The target was a STAS domain-containing protein from an unclassified Streptomyces.

Target sequence: MTVRTMFSRVPGTRRLLCRGELDTDTVPALAELAEEARTDETGPLVLDMREVTFADSSAVNLLVGLRRDGPVVLIGPLSPSTRRVLEITGVLHFLEVVHADRATGGLAGGR

Starting nanobody, numbered sequentially along the chain: QVQLVESGGGLVQAGGSLRLSCGASGTNVRIYSAGWYRQASGKQRELVASISSDGSTKYADSVKGRFTISRDNAKNTVYLQMNSLKPEDTAVYYCKAFLKRGNVYEVYWGQGTQVTVSS

The predicted pose of the binder on its target:
């Protein structure tokens, strides 16, 4: 069963919801949403990555570029494959990943 | 409601041509990127051609030089021109599109259209 790829921006925020595959065919759309969010709003860019099932080097390049331009927070847990790509590239040292914690009703610090 | 609708399939003699169309409909819906896939009986679905948001294209080796993907953004439609058709091109052809509506991008598939090439 394949998760249908969907990206969306929560209206009035810098929060992007990501589902499915981040690759050379889809990453440009996510980049456009991120740029719109940064143009329209302030604060850290928040990417909810919990439903991402695949990420390749184009996704890594996007995330590095976004972090270079300003604060970025990823909402995890990340899928094993996504986490592996970010670990292998060393990018996890530069990206803040927070765990959604249902008990606190929000984000918990750390991995 | 958002829909992708294919048309243009049918029966054609080997060496003939067909033009498939894939129209996206819905309030404020635009095609961001799209592709045509085909599935022959008993085989896996395969990419035939794709077109990105900037207009760049990719083709399967088996159709290169014979098929052309194009788009008309004003009509919210993607086309597959299929020339020099061979019996091996017989398949159900599916449109896949990454559709944008407001702040949402989402992948949709059409229902498929049958192409049959007789020898």

Every structure and outcome here was computed, and none was confirmed by experiment.

With p.Phe98Tyr installed, our first candidate was predicted to be a far inferior binder to the starting design, which remained the reference. The binder's Phe98, in CDR3, had rested against target Thr5, Phe7, Thr26 and Ala29, where a strand meets a helix. Tyrosine added only a hydroxyl, yet the complex could no longer be modelled reliably. Perhaps there was no room or polar partner for that group.

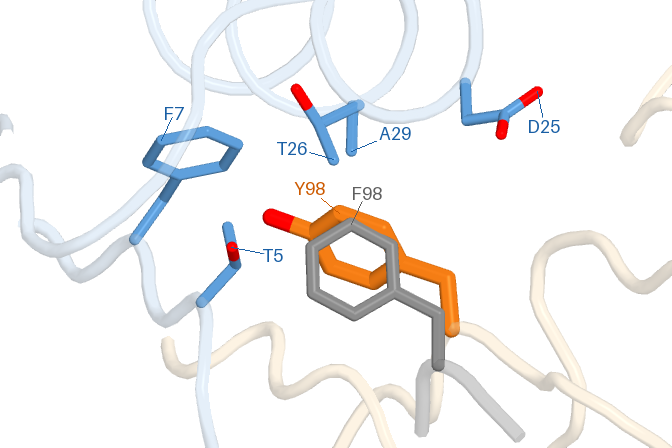
The p.Phe98Tyr site beside target Thr5, Phe7, Thr26 and Ala29, with the old side chain gray, the new one orange and target residues blue. Only one of the repeated predictions is pictured each time, with dashes for its possible hydrogen bonds; the text follows the consensus of the predictions, so the two can differ.

The p.Tyr105Asn+p.Glu106Gln variant was a much worse predicted binder than the reference. The binder's Tyr105 had paired its backbone with target Phe7, lain against helix residues Ala29 and Leu33, and hydrogen-bonded to Glu32. Its neighbour Glu106 had touched target Arg4 and Met6 and formed a salt bridge with Arg19. A ring and a charge went together, and no dependable pose remained to tell us which mattered more.

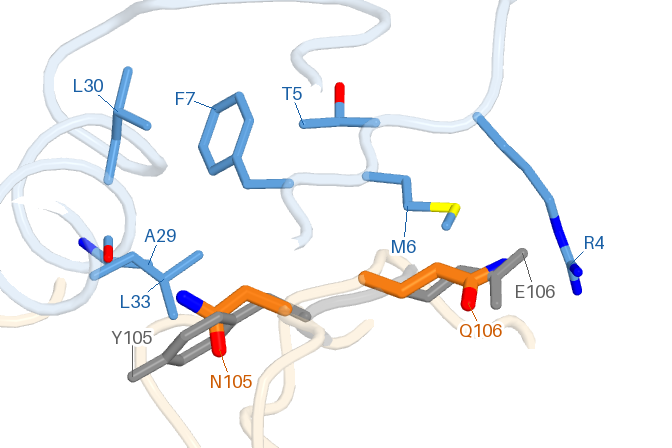
The p.Tyr105Asn+p.Glu106Gln sites with target Arg4, Met6, Phe7, Ala29 and Leu33.

For p.Lys100Tyr+p.Tyr105Asn, the prediction was far worse than for the reference. The binder's Lys100, also in CDR3, had formed a salt bridge with Glu36 on the target helix, which a neutral tyrosine could not do. Asparagine again replaced the ring at 105, and again the placement was uncertain. That shared mutation was a suspect, though it was never tested alone.

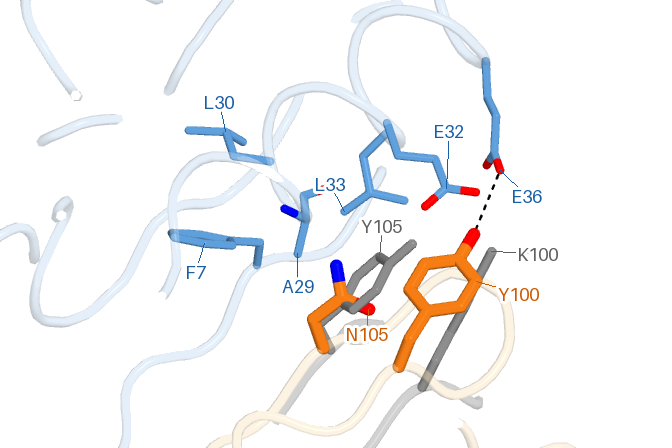
The p.Lys100Tyr+p.Tyr105Asn sites with target Phe7, Ala29, Glu32, Leu33 and Glu36.

The p.Tyr105Ser variant, set against the reference, was computed to be a weaker binder. Here we had position 105 on its own. Serine could still offer a backbone and a hydroxyl, but no convincing pose emerged. I would infer that a small polar side chain left too much of target Ala29 and Leu33 uncovered.

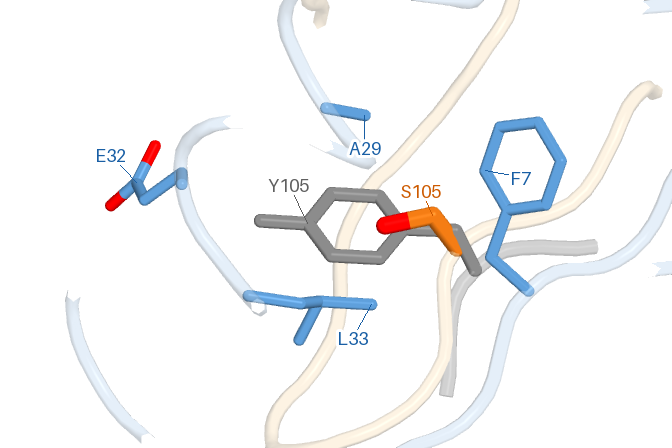
The p.Tyr105Ser site with target Phe7, Ala29, Glu32 and Leu33.

With p.Phe98Trp+p.Tyr105Phe, modelled binding came out far weaker than for the reference. The binder kept a ring at 105, minus the hydroxyl that had reached target Glu32, and gained a larger one at 98. The model could not place it with confidence. Crowding near target Thr5 and Phe7 would fit the earlier tyrosine result, but either mutation could have contributed.

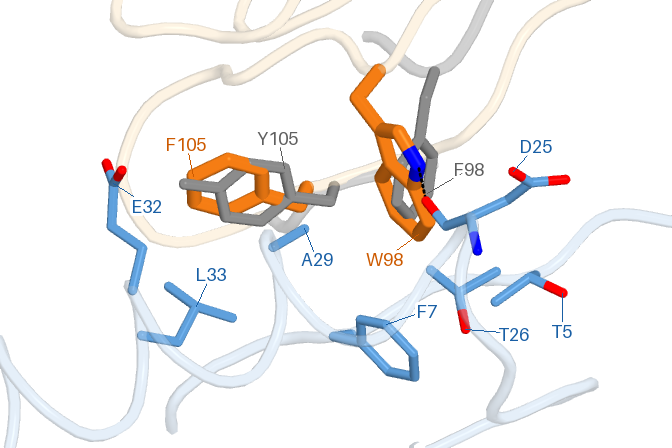
The p.Phe98Trp+p.Tyr105Phe sites with target Thr5, Phe7, Thr26, Ala29 and Leu33.

Next came p.Glu106Lys+p.Val107Trp, likely a much poorer binder than the reference. The binder's Val107 had lain against target Thr5, with its backbone hydrogen-bonded to Arg4 and Thr5. Tryptophan brought considerable bulk there, while lysine put a positive charge where glutamate had faced the target's arginines. Either could explain why no reliable pose was found.

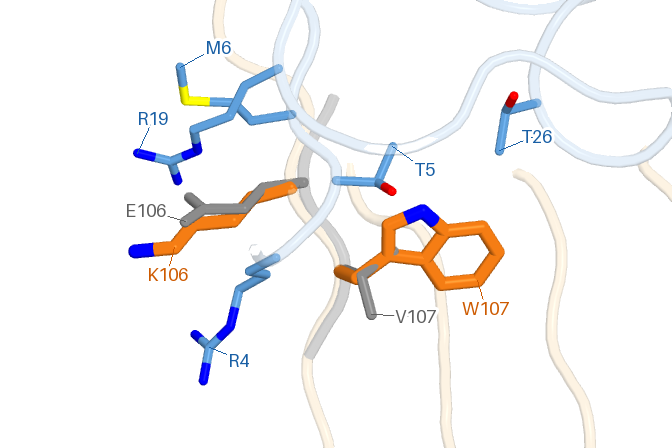
The p.Glu106Lys+p.Val107Trp variant laid onto the earlier design's pose, with target Arg4, Thr5, Met6 and Arg19.

With p.Phe98Leu installed, the candidate was predicted to be a superior binder, and it became the reference. Where phenylalanine had pressed against target Thr5, Phe7, Thr26 and Ala29, leucine only grazed Asp25, Thr26 and Ala29. So the gain came with less contact, and the contacts alone did not explain it. One possibility is that a smaller hydrophobic side chain let the rest of CDR3 settle more comfortably.

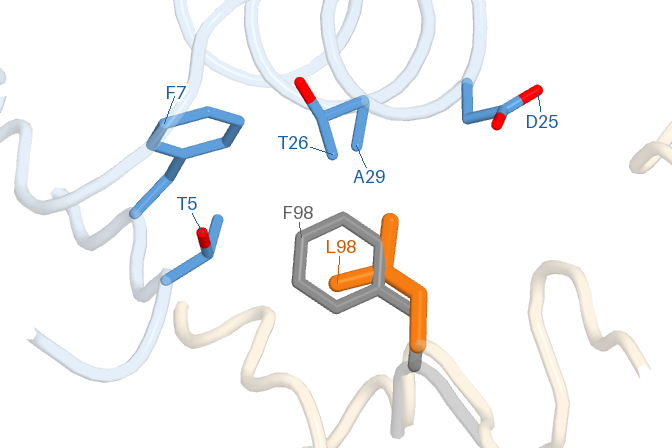
The p.Phe98Leu site with target Thr5, Phe7, Asp25, Thr26 and Ala29.

The p.Tyr32Ile+p.Val104Tyr variant was a far worse predicted binder than this new reference. The binder's Tyr32, in CDR1, had covered target Pro28, Ala29 and Glu32 and hydrogen-bonded to that glutamate. Its Val104, in CDR3, had sat against strand residues Met6 and Ser8. The pose became uncertain, perhaps because isoleucine lacked the ring and hydroxyl, or because tyrosine was too large for the strand site.

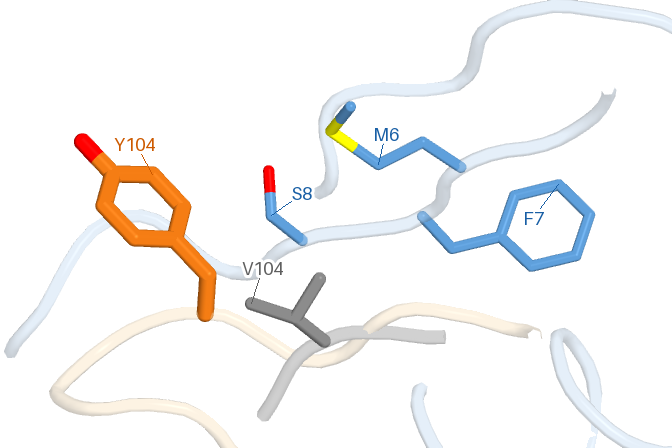
The p.Val104Tyr site with target Met6, Phe7 and Ser8.

For p.Asn28Gly+p.Val104Ile, the prediction was about level with the reference, and neither mutation was kept. Binder position 28, in CDR1, had no lasting contact with the target before or after. Isoleucine at 104 met target Met6 and Ser8 just as valine had, so its extra carbon seemed tolerated without adding anything.

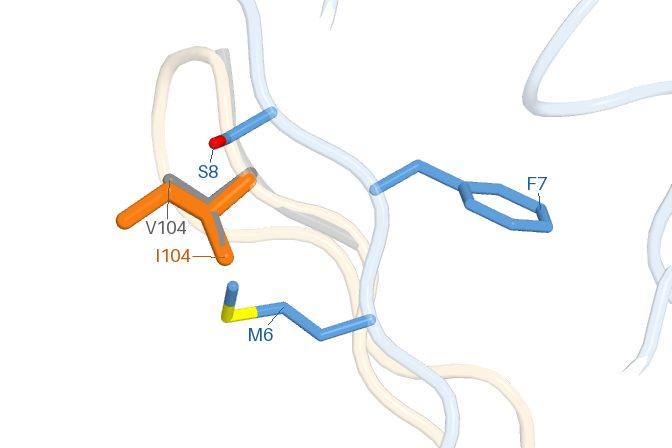
The p.Val104Ile site with target Met6, Phe7 and Ser8.

The p.Tyr32Asp+p.Tyr105Arg variant, set against the reference, was computed to be a much weaker binder. Both binder tyrosines had lain on the target helix and hydrogen-bonded to Glu32. Aspartate might have repelled that glutamate, and arginine might have suited the nonpolar Ala29 and Leu33 poorly. Without a trustworthy pose, those remained guesses.

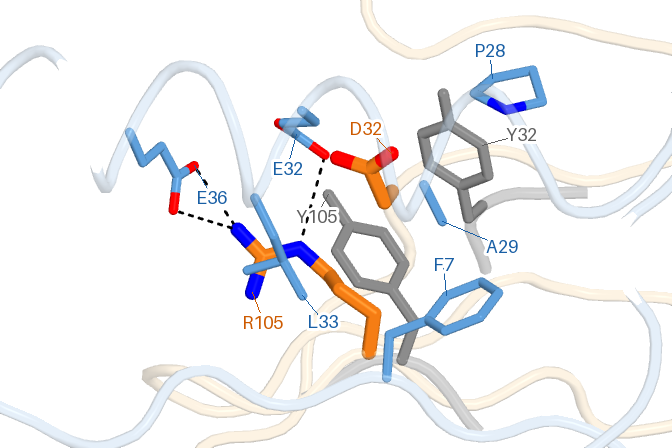
The p.Tyr32Asp+p.Tyr105Arg sites with target Pro28, Ala29, Glu32 and Leu33.

With p.Asn103Lys+p.Val104Trp, modelled binding came out far weaker than for the reference, and the binder had no well-defined position. Its Asn103 had made a backbone hydrogen bond with target Arg9, so lysine may have brought like charges together. Tryptophan, like tyrosine before it, may have crowded target Met6 and Ser8, although neither ring was tried alone at 104.

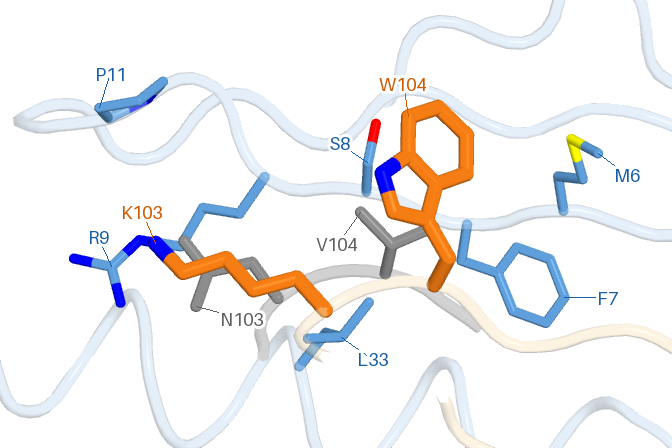
The p.Asn103Lys+p.Val104Trp sites with target Met6, Ser8 and Arg9.

Then came p.Lys58Tyr+p.Tyr105Val, likely a poorer binder than the reference. At CDR2 position 58, the binder lost a faint touch on target Thr24 and Asp25. Val105 kept the backbone bond to target Phe7 and lay against Phe7, Ala29 and Leu33, but could not hydrogen-bond to Glu32. Elsewhere, binder Val104 left target Ser8, while binder Arg30 and Lys100 gained salt bridges to Glu32 and Glu36, respectively. Those charge pairs apparently did not make up for the losses.

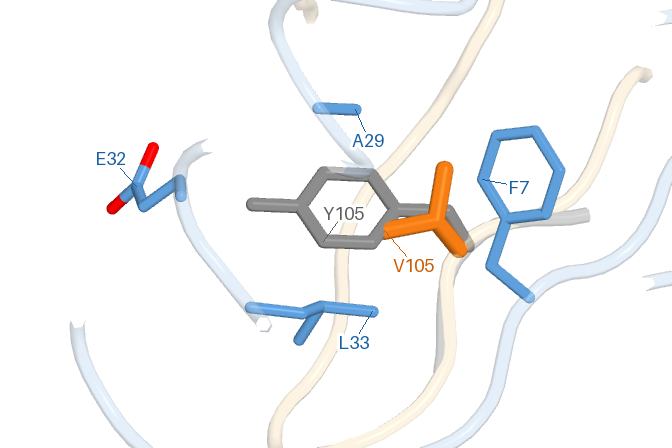
The p.Tyr105Val site with target Phe7, Ala29, Glu32 and Leu33.

With p.Lys58Asn+p.Val104Thr installed, the candidate was predicted to be a superior binder, and both mutations joined Leu98 in the reference. The binder's Asn58 had no persistent target contact. Its Thr104, shaped much like valine, stayed against target Met6 and Ser8 and added a hydrogen bond to Ser8. That was an appealing explanation, but removing the lysine could also have helped.

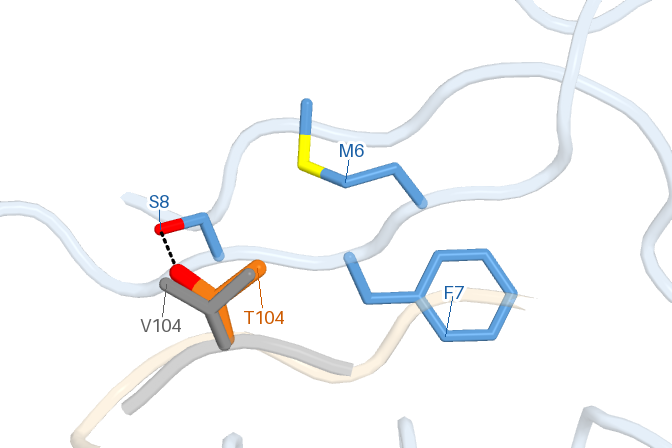
The p.Val104Thr site with target Met6, Phe7 and Ser8.

The p.Tyr105Leu+p.Tyr108Gln variant was a far worse predicted binder than the updated reference. The binder's Tyr108, at the end of CDR3, had rested against target Arg4. Both rings were now gone, and the model found no secure pose. Leucine's hydrophobicity may not have replaced a flat ring on target Ala29 and Leu33, though the mutation at 108 clouded that reading.

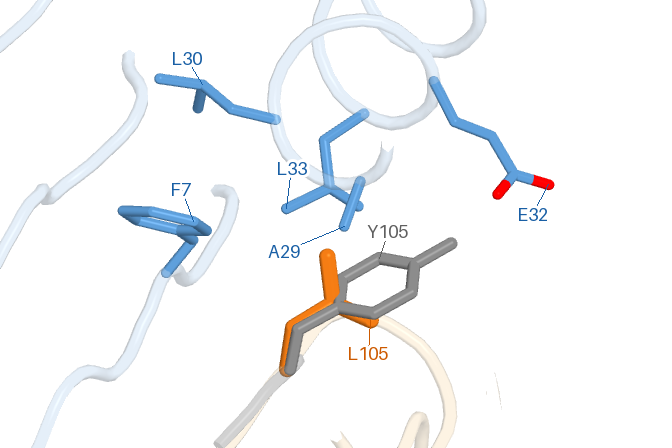
The p.Tyr105Leu site with target Phe7, Ala29, Glu32 and Leu33.

For p.Thr104Asn, the prediction was worse than for the reference. Asparagine still touched target Ser8, but lost both the hydrogen bond to it and the contact with Met6. The binder's Glu106 also lost its salt bridge to target Arg19. Polarity alone thus seemed insufficient at 104, where threonine's branched shape probably mattered too.

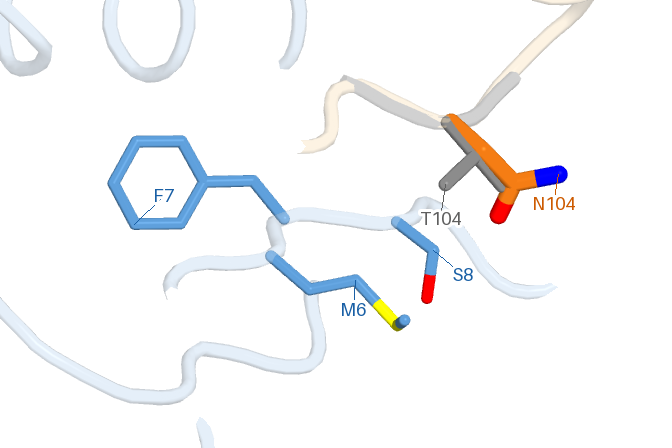
The p.Thr104Asn site with target Met6, Phe7 and Ser8.

The p.Tyr32Gln+p.Tyr108Met variant, set against the reference, was computed to be a far weaker binder. The binder's Tyr32 had covered target Pro28, Ala29 and Glu32, hydrogen-bonding to Glu32 and the Pro28 backbone, whereas glutamine held no stable contact. Methionine at 108 only brushed target Arg4. Binder Lys100 gained a salt bridge to target Glu32 and Tyr105 moved against that residue, but Glu106 lost Arg19. Shedding the two rings plausibly loosened the grip on both helix and loop.

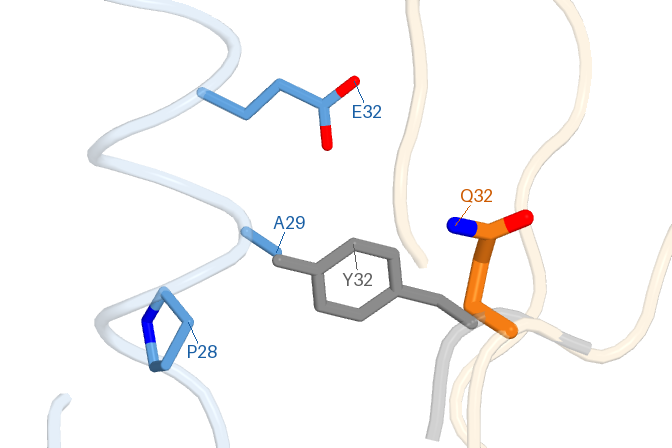
The p.Tyr32Gln site with target Pro28, Ala29 and Glu32.

With p.Lys100Arg+p.Tyr105Phe, modelled binding came out stronger than for the reference, and both mutations were kept. The binder's Lys100 had bridged to target Glu36, while arginine's broader charged group reached Glu32 as well. Phe105 retained the backbone bond to target Phe7 and the contacts with Ala29 and Leu33, giving up the hydrogen bond to Glu32. Binder Tyr32 also stopped packing against Glu32, though it still hydrogen-bonded to it. Arginine may have taken over from the missing hydroxyl, but we could not credit either mutation alone.

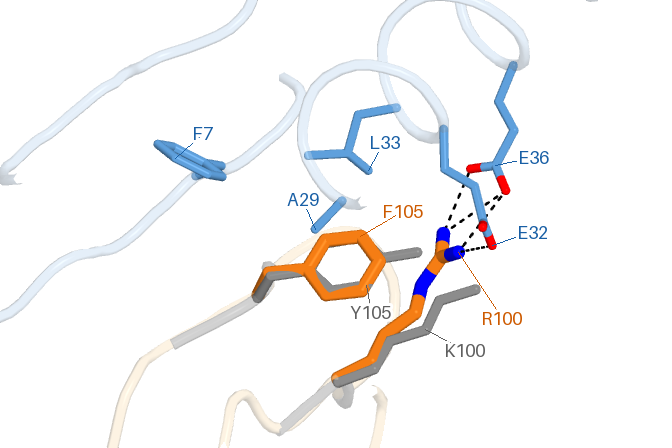
The p.Lys100Arg+p.Tyr105Phe sites with target Phe7, Ala29, Glu32, Leu33 and Glu36.

That gave the best design overall, p.Lys58Asn+p.Phe98Leu+p.Lys100Arg+p.Val104Thr+p.Tyr105Phe, with a confidently modelled interface and far better predicted binding than the start.

Its sequence: QVQLVESGGGLVQAGGSLRLSCGASGTNVRIYSAGWYRQASGKQRELVASISSDGSTNYADSVKGRFTISRDNAKNTVYLQMNSLKPEDTAVYYCKALLRRGNTFEVYWGQGTQVTVSS

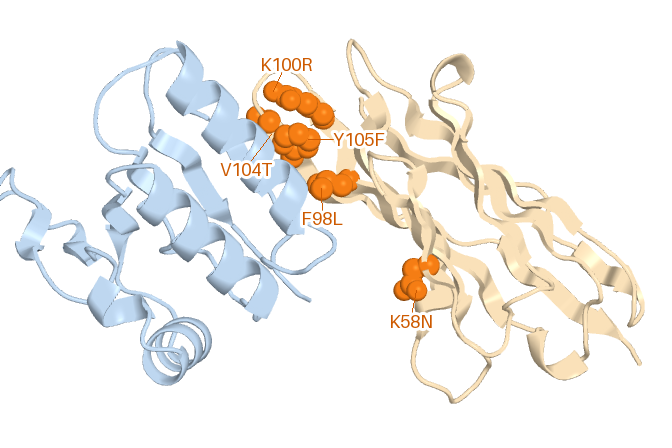
The whole final complex, with the target pale blue, the binder pale orange and side chains that differ from the start as orange spheres.

So what did this target want? The predictions favored a CDR3 running alongside its strand, with binder residues 103, 105 and 107 pairing backbones with target Arg9, Phe7 and Thr5. Facing the target's helix, they favored tyrosine at binder position 32, a modest hydrophobic leucine at 98, arginine at 100 for the glutamates, and an aromatic ring at 105, whose hydroxyl was dispensable alongside Arg100. Along the strand and its adjoining loop, they favored a small branched residue at 104, threonine in the best design, with glutamate at 106 and tyrosine at 108 meeting the target's arginines.

The predictions argued against bigger rings at 98, non-aromatic residues at 105 and asparagine at 104. Less certainly, since these mutations came in pairs, they also disfavored bulky rings at 104 or 107, lysine at 103 or 106, and giving up the tyrosines at 32 and 108.